# Fitting a helical minibinder to a Massilia PEP-CTERM protein

The surface covered by the binder consisted mostly of loops, rich in proline and alanine, together with a little β-strand. It offered nonpolar side chains for packing, as well as polar groups for hydrogen bonds. It belonged to a PEP-CTERM sorting domain-containing protein from Massilia.

Target sequence: MGFASTAHSQVTNHTATMSGPNEAPPNSSPGTGAATLLINENFNEIRLQVDFTGLTAPTVAAHIHCCTPPPGTAPAATPLPAFPDFPLGVTSGSYDMTFDLLSPGTYNPAFIEAAGGTVALAATELVEGIRAGEAYFNIHTSAYPAGEIRGFLVAAPIPEPATYAMWGLGLVALAGAGRWRQRSSYKAARPA

Starting binder, 64 residues: SQEEQRERDKRYIEAFGIILPALFKKVVDAIKEGAPESEIRSLTQEFIDNYDAFIFLVKRYLAQ

Folding the sequences together gives this model.
Amino acid sequence: MGFASTAHSQVTNHTATMSGPNEAPPNSSPGTGAATLLINENFNEIRLQVDFTGLTAPTVAAHIHCCTPPPGTAPAATPLPAFPDFPLGVTSGSYDMTFDLLSPGTYNPAFIEAAGGTVALAATELVEGIRAGEAYFNIHTSAYPAGEIRGFLVAAPIPEPATYAMWGLGLVALAGAGRWRQRSSYKAARPA
Amino acid sequence: SQEEQRERDKRYIEAFGIILPALFKKVVDAIKEGAPESEIRSLTQEFIDNYDAFIFLVKRYLAQ
Repeated sequence: MGFASTAHSQVTNHTATMSGPNEAPPNSSPGTGAATLLINENFNEIRLQVDFTGLTAPTVAAHIHCCTPPPGTAPAATPLPAFPDFPLGVTSGSYDMTFDLLSPGTYNPAFIEAAGGTVALAATELVEGIRAGEAYFNIHTSAYPAGEIRGFLVAAPIPEPATYAMWGLGLVALAGAGRWRQRSSYKAARPA
Repeated sequence: SQEEQRERDKRYIEAFGIILPALFKKVVDAIKEGAPESEIRSLTQEFIDNYDAFIFLVKRYLAQ
């Protein structure tokens, strides 16, 4: 976004590969999982996609923990015991849900308090922690109630080539159409 | 619906029954093993967070 980079938010993607050896302490669970988390600050949204299989016992909890550098541990940033409608009582499954970064229900209340007591501060803390590689996804089961598999979320390319193309076309269209009455004023109507 | 939320809350309360004893034990074990203070604080906070969530859900379940 060279000379026209007045982006107020960014869309970024992150992935985690979850395994027992990544747990703290490490374990020999054969379970595996993958979490993909797309952050869209333009709409104050995160989209979470999770797939997991081969767990040794039924799921009892699932969260994102923040914030600590690997291989540390941190308390949950997201609701306890699990995200809304996350599949519990299973050994394999999938989950796809979009959350509002500005909803208190997106967070563990203690995480809001630790971040400074507002949802906006919690959103900043979580987004910055994920982008710093200091957040991990964790799945708990009845065999490993303190955690069976986990993985840190790390920056990744946005998964769809069409997604890049749509963003590129949008920027080109704005540049061409924007002849753009100029750079600063287009924003004036956005928030309202 | 309120009925669906009450059933969901019941399942979550049951999950905490599995989670909380394990988290309590992690704190005790970390102290016994001489873990760093920062680790003990983190594990203790995790237990507290789950305990508070459990209590909140029990109170909500009973209020409905």

All structures and binding outcomes described here were computed, and none was measured.

Two binder helices met this surface. On the first, Tyr12 and Phe16 covered a patch formed by the target's Leu80, Pro81 and Leu88, while Ala15 and Ile19 rested on its Val60. Binder Ile18, Ala22 and Lys26 followed the target loop from Ser142 to Ala146. On the second helix, Ser42 and Gln45 met target Thr73 and Pro75, Asp49 reached target Asn108, and Asn50 and Ala53 lay against target Leu80. Each candidate was made from the best design so far, called the baseline, and compared with it.

## Around target Leu80

Our model estimated that Ala53→Val, on the binder's second helix, diminished binding. Valine touched target Leu80 as alanine had, but contacts elsewhere disappeared: binder Lys26 left target Ala146, binder Gln45 left target Pro75, and binder Ser42 lost its hydrogen bond to the backbone of target Thr73. The branched side chain may have shifted how this particular design sat on the target. The baseline was kept.

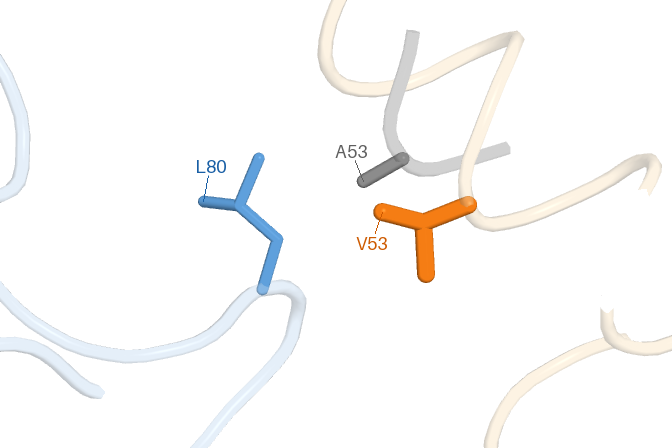
Ala53→Val beside target Leu80, with the old side chain in gray, the new one in orange and the target in blue. Dashes in these pictures mark polar contacts in a single prediction; the text goes by what most predictions agree on, which may be fewer bonds.

The candidate combining Phe16→Tyr and Glu46→Met, assessed against the target, showed a large loss in predicted affinity. Phe16 had lain against target Leu80 and Pro81, whereas Glu46, on the second helix, had only grazed target His65 and His140. One replacement added a hydroxyl and the other removed a charge. The candidate could not be placed reliably on the target, so neither could be singled out, and the pair was dropped.

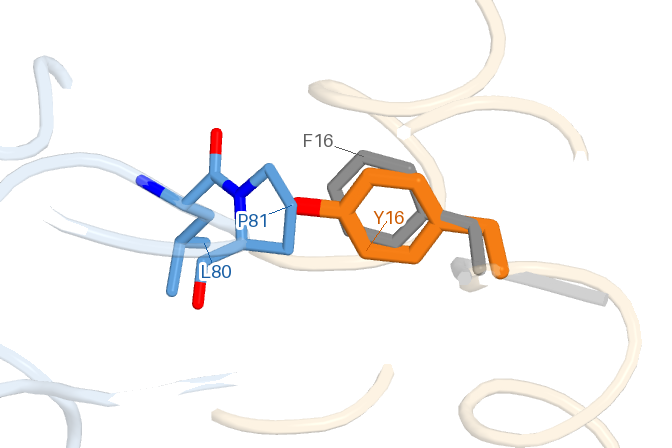
Phe16→Tyr near target Leu80 and Pro81, with the candidate superimposed on the baseline's pose.

When Arg8→Tyr and Asp49→Tyr were made in this binder, predicted binding went down sharply. Arg8, on the first helix, had made no lasting contact, while Asp49 had formed a hydrogen bond with target Asn108. No dependable complex emerged. Exchanging a short polar partner for a bulky ring was one plausible cause, but the effect of losing the arginine could not be separated from it. Neither replacement was kept.

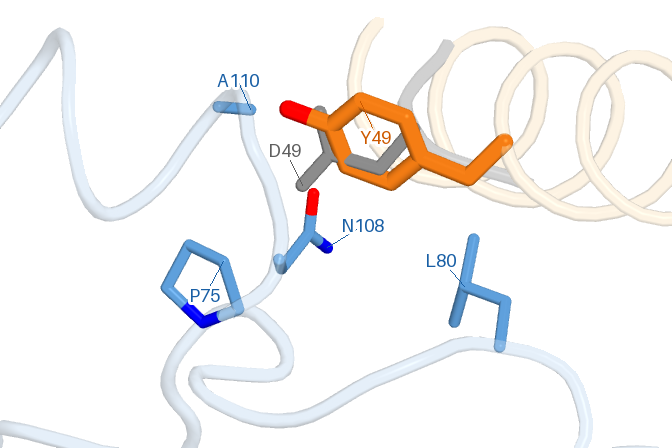
Asp49→Tyr among target Pro75, Leu80, Asn108 and Ala110.

## The target loops bearing Thr73 and Pro145

As a result of Tyr12→Phe and Ser42→Asn, predicted affinity increased greatly. Phenylalanine kept tyrosine's contacts with target Pro81 and Leu88, without a hydroxyl to accommodate beside that nonpolar patch. Asparagine kept serine's hydrogen bond to the backbone of target Thr73 and, being longer, also settled against Thr73, Ala74 and Pro75. Binder Lys26 lost its packing with target Ala146. Either replacement could have supplied the gain, and both entered the new baseline.

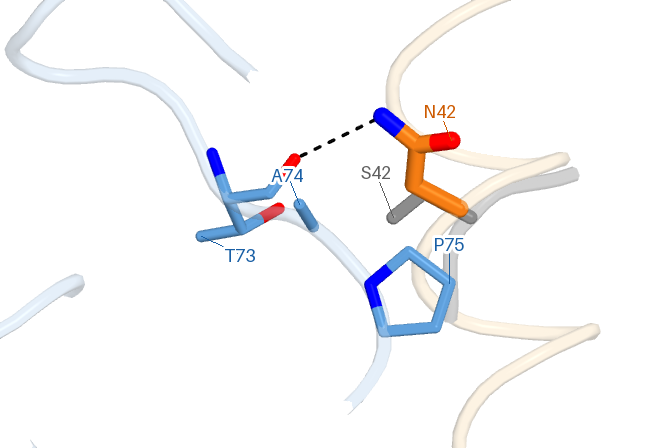
Ser42→Asn beside target Thr73, Ala74 and Pro75.

Our model estimated that Ile18→Leu together with Ala53→Val boosted binding. In the baseline, Ile18 had touched target Val60, Ser142 and Pro145, and leucine retained Ser142 and Pro145. Position 53 stayed on target Leu80, and binder Lys26 regained target Ala146. Leucine generally suits a helix better than isoleucine, which may have helped. Valine had been unfavorable alone in the starting design, so either leucine outweighed its cost or the altered binder accommodated it better. Both were carried forward.

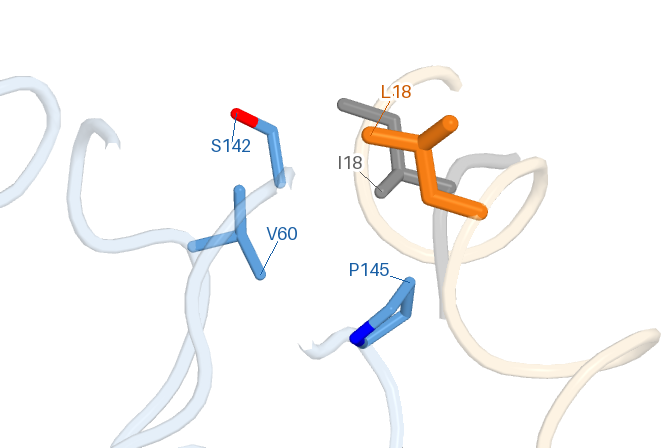
Ile18→Leu beside target Val60, Ser142 and Pro145.

The Glu39→Gln candidate, assessed against the target, showed essentially no change in computed affinity. From the second helix, Glu39 had leaned on target Thr73 and formed hydrogen bonds with both its backbone and its side chain. Glutamine lost the packing but preserved the bonds, suggesting that they did not require a negative charge. The baseline retained glutamate.

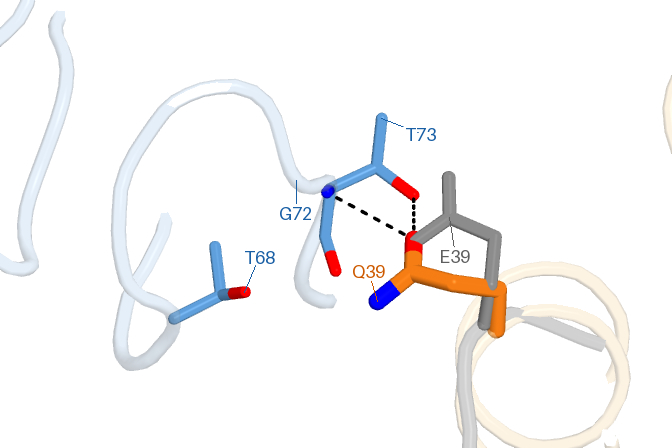
Glu39→Gln near target Thr68, Gly72 and Thr73.

## The patch around target Pro81

When Phe16→Tyr was made alone in this binder, predicted binding went up. Phenylalanine had contacted target Leu80 and Pro81. Tyrosine kept only Pro81, but binder Phe12, one helical turn away, now reached target Ala82 as well, so the two rings may have found a better joint fit. The earlier loss with this replacement therefore probably reflected its partner, Glu46→Met, or the different baseline. Tyr16 was adopted.

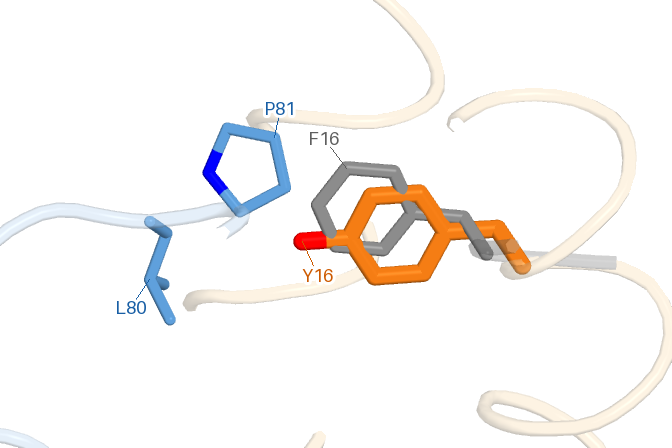
Phe16→Tyr beside target Leu80 and Pro81.

As a result of Phe12→Ile, modelled affinity decreased. The phenyl ring had spanned target Pro81, Ala82 and Leu88, whereas isoleucine reached only Pro81. Both side chains are hydrophobic, so the difference probably lay in the length and flat face of the ring. Phe12 stayed.

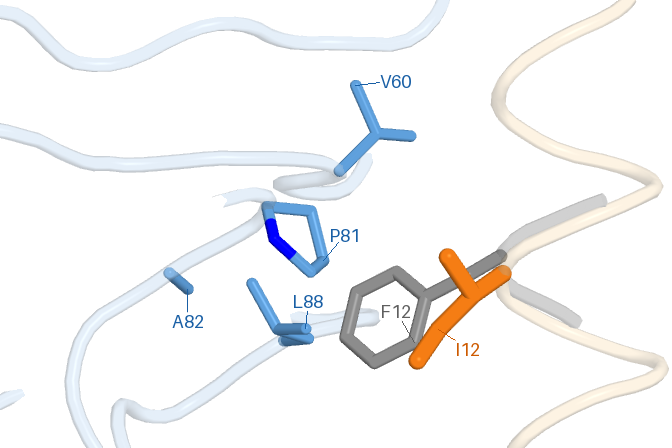
Phe12→Ile among target Val60, Pro81, Ala82 and Leu88.

Our model estimated that Phe12→Met with Gln45→Leu diminished binding severely. Methionine also held on to target Pro81 while giving up Ala82 and Leu88. Leucine at position 45 touched target Pro75, as glutamine had, and binder Asn50 came away from target Leu80. A flexible chain appeared to be a poor substitute for the ring, although the leucine may have shared in the loss. The candidate was set aside.

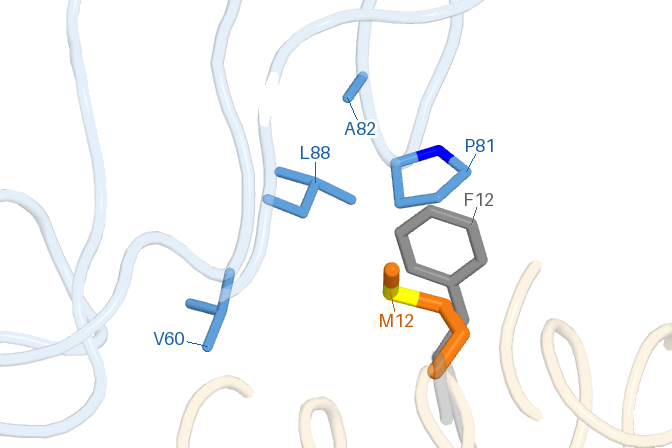
Phe12→Met among target Val60, Pro81, Ala82 and Leu88.

## Along the binder's first helix

The candidate carrying Phe12→Gly and Ala22→Gly showed a large loss in predicted affinity, and no trustworthy bound arrangement was found. The replacements removed both the ring that had covered target Pro81, Ala82 and Leu88 and the methyl group that had met target Pro145 and Ala146. Glycine also tends to destabilize helices, so lost packing and a looser first helix may both have contributed. The baseline stood.

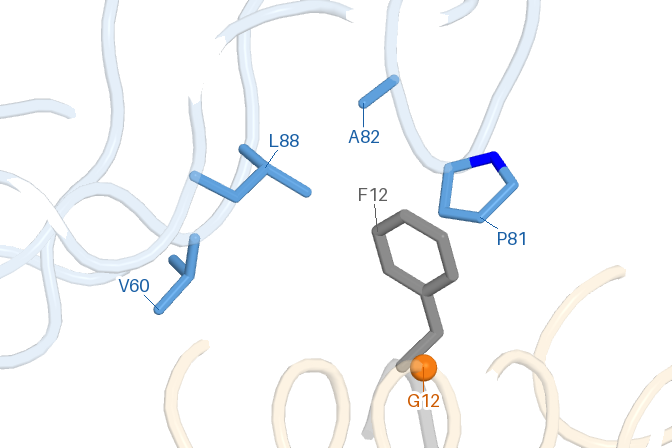
Phe12→Gly near target Val60, Pro81, Ala82 and Leu88, with the candidate superimposed on the baseline's pose.

When Leu23→Gln was made, predicted binding fell steeply. Leucine had rested against target Ala146, and with glutamine the binder's position became uncertain. That modest contact hardly explained so large an effect. The leucine may also have supported the binder's own fold, a role that a polar amide would fill poorly. Leu23 was retained.

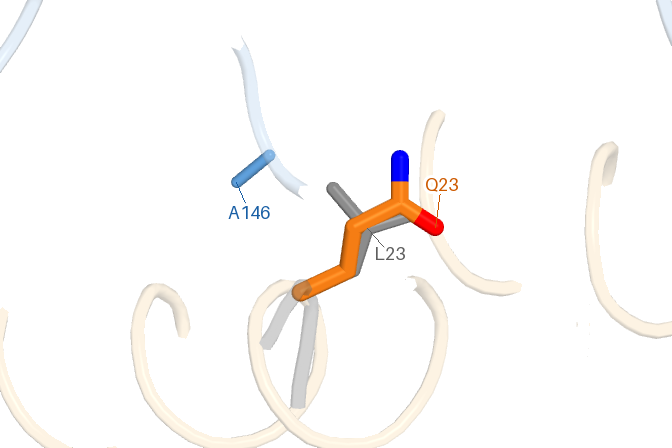
Leu23→Gln near target Ala146, with the candidate superimposed on the baseline's pose.

## Where the two helices met the target loops

As a result of Phe12→Trp and Asn50→Pro, computed affinity decreased greatly. Phe12 had covered target Pro81, Ala82 and Leu88, and Asn50 had touched target Leu80, but the candidate yielded no reliable complex for comparison. Tryptophan may have been too large, while proline, which lacks a backbone amide hydrogen, may have disrupted the second helix. The pair was discarded without revealing how tryptophan alone would fare.

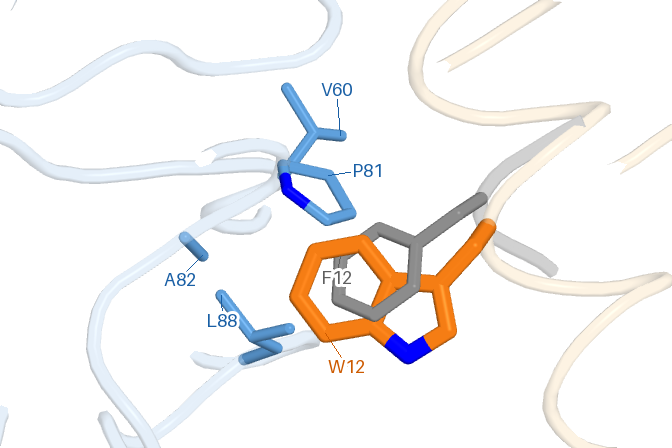
Phe12→Trp near target Val60, Pro81, Ala82 and Leu88, with the candidate superimposed on the baseline's pose.

Our model estimated that Glu39→Gln, now made in the baseline containing Tyr16, did not appreciably change binding. This time glutamine merely brushed target Thr73, losing glutamate's hydrogen bonds as well as its packing. Those bonds apparently contributed little, as often happens when water can satisfy the same groups. Glu39 again remained.

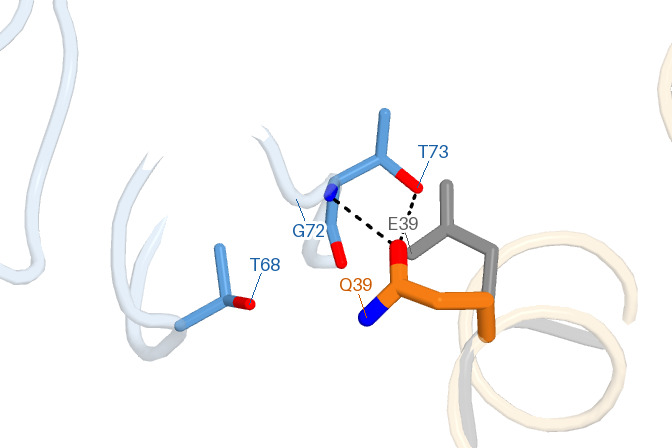
Glu39→Gln beside target Thr68, Gly72 and Thr73.

The Tyr16→Leu candidate, assessed against the target, showed a large loss in predicted affinity. Both residues lay against target Pro81, so the contacts alone did not account for the result. Aromatic faces often stack favorably on proline rings, and leucine may have touched the same partner without reproducing that interaction. Tyrosine was kept.

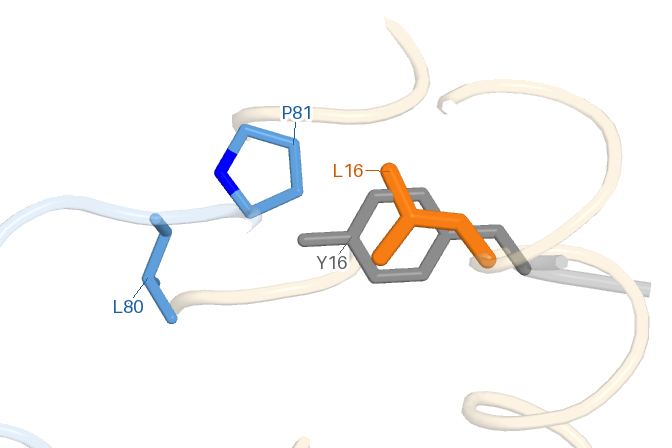
Tyr16→Leu beside target Leu80 and Pro81.

When Tyr16→Met and Val53→Leu were made together, predicted binding went down. Methionine scarcely reached target Pro81, tyrosine's former partner, while leucine at position 53 kept valine's contact with target Leu80 and added Pro81. Binder Phe12 lost target Ala82, and binder Asn50 lost target Leu80. The result was consistent with a preference for a ring at position 16, although the two effects could not be separated. The baseline was unchanged.

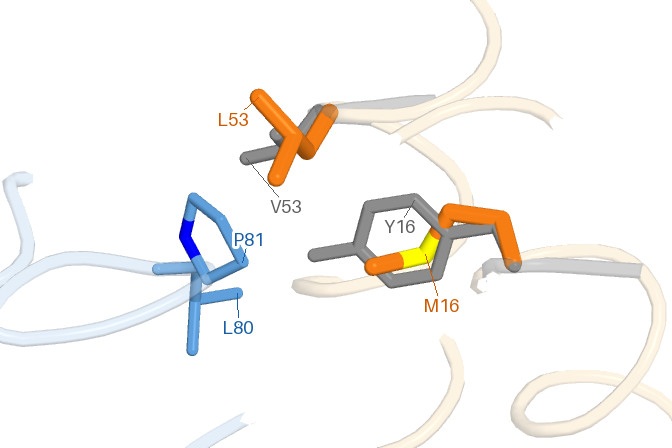
Val53→Leu and Tyr16→Met beside target Leu80 and Pro81.

## The interface as a whole

The best design carried Tyr12→Phe, Phe16→Tyr, Ile18→Leu, Ser42→Asn and Ala53→Val. It was predicted to bind far better than the starting binder, and its interface was modelled with confidence.

Final sequence: SQEEQRERDKRFIEAYGLILPALFKKVVDAIKEGAPESEIRNLTQEFIDNYDVFIFLVKRYLAQ

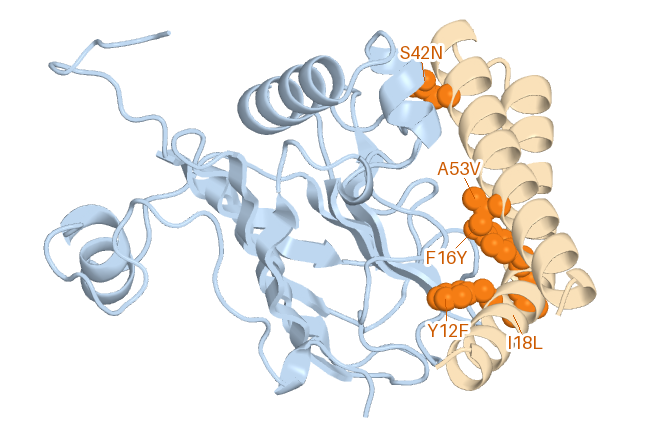
The final complex, with the target in pale blue, the binder in pale orange and the side chains that differ from the start as orange spheres.

The predictions most clearly favored two aromatic residues, one helical turn apart, over target Pro81. Binder position 12 did best with phenylalanine, which also reached target Ala82 and Leu88, and position 16 with tyrosine. Along the same helix, the favored design presented a nonpolar face of Ala15, Leu18, Ile19, Ala22 and Leu23 to target Val60, Pro145 and Ala146, followed by Lys26, which hydrogen-bonded to the backbone of target Ala24.

On the second helix, the favored design placed Asn42 against the target's Thr73 loop, Asp49 at target Asn108, and Asn50 and Val53 on target Leu80. Support for these choices, as for Leu18, came only from paired replacements. Position 39 accepted either glutamate or glutamine.

The predictions disfavored aliphatic substitutes for either ring and polar glutamine at position 23. With less certainty about the cause, they also disfavored candidates that put glycine or proline into the helices or exchanged the binder's acidic Glu46 or Asp49 for more hydrophobic side chains.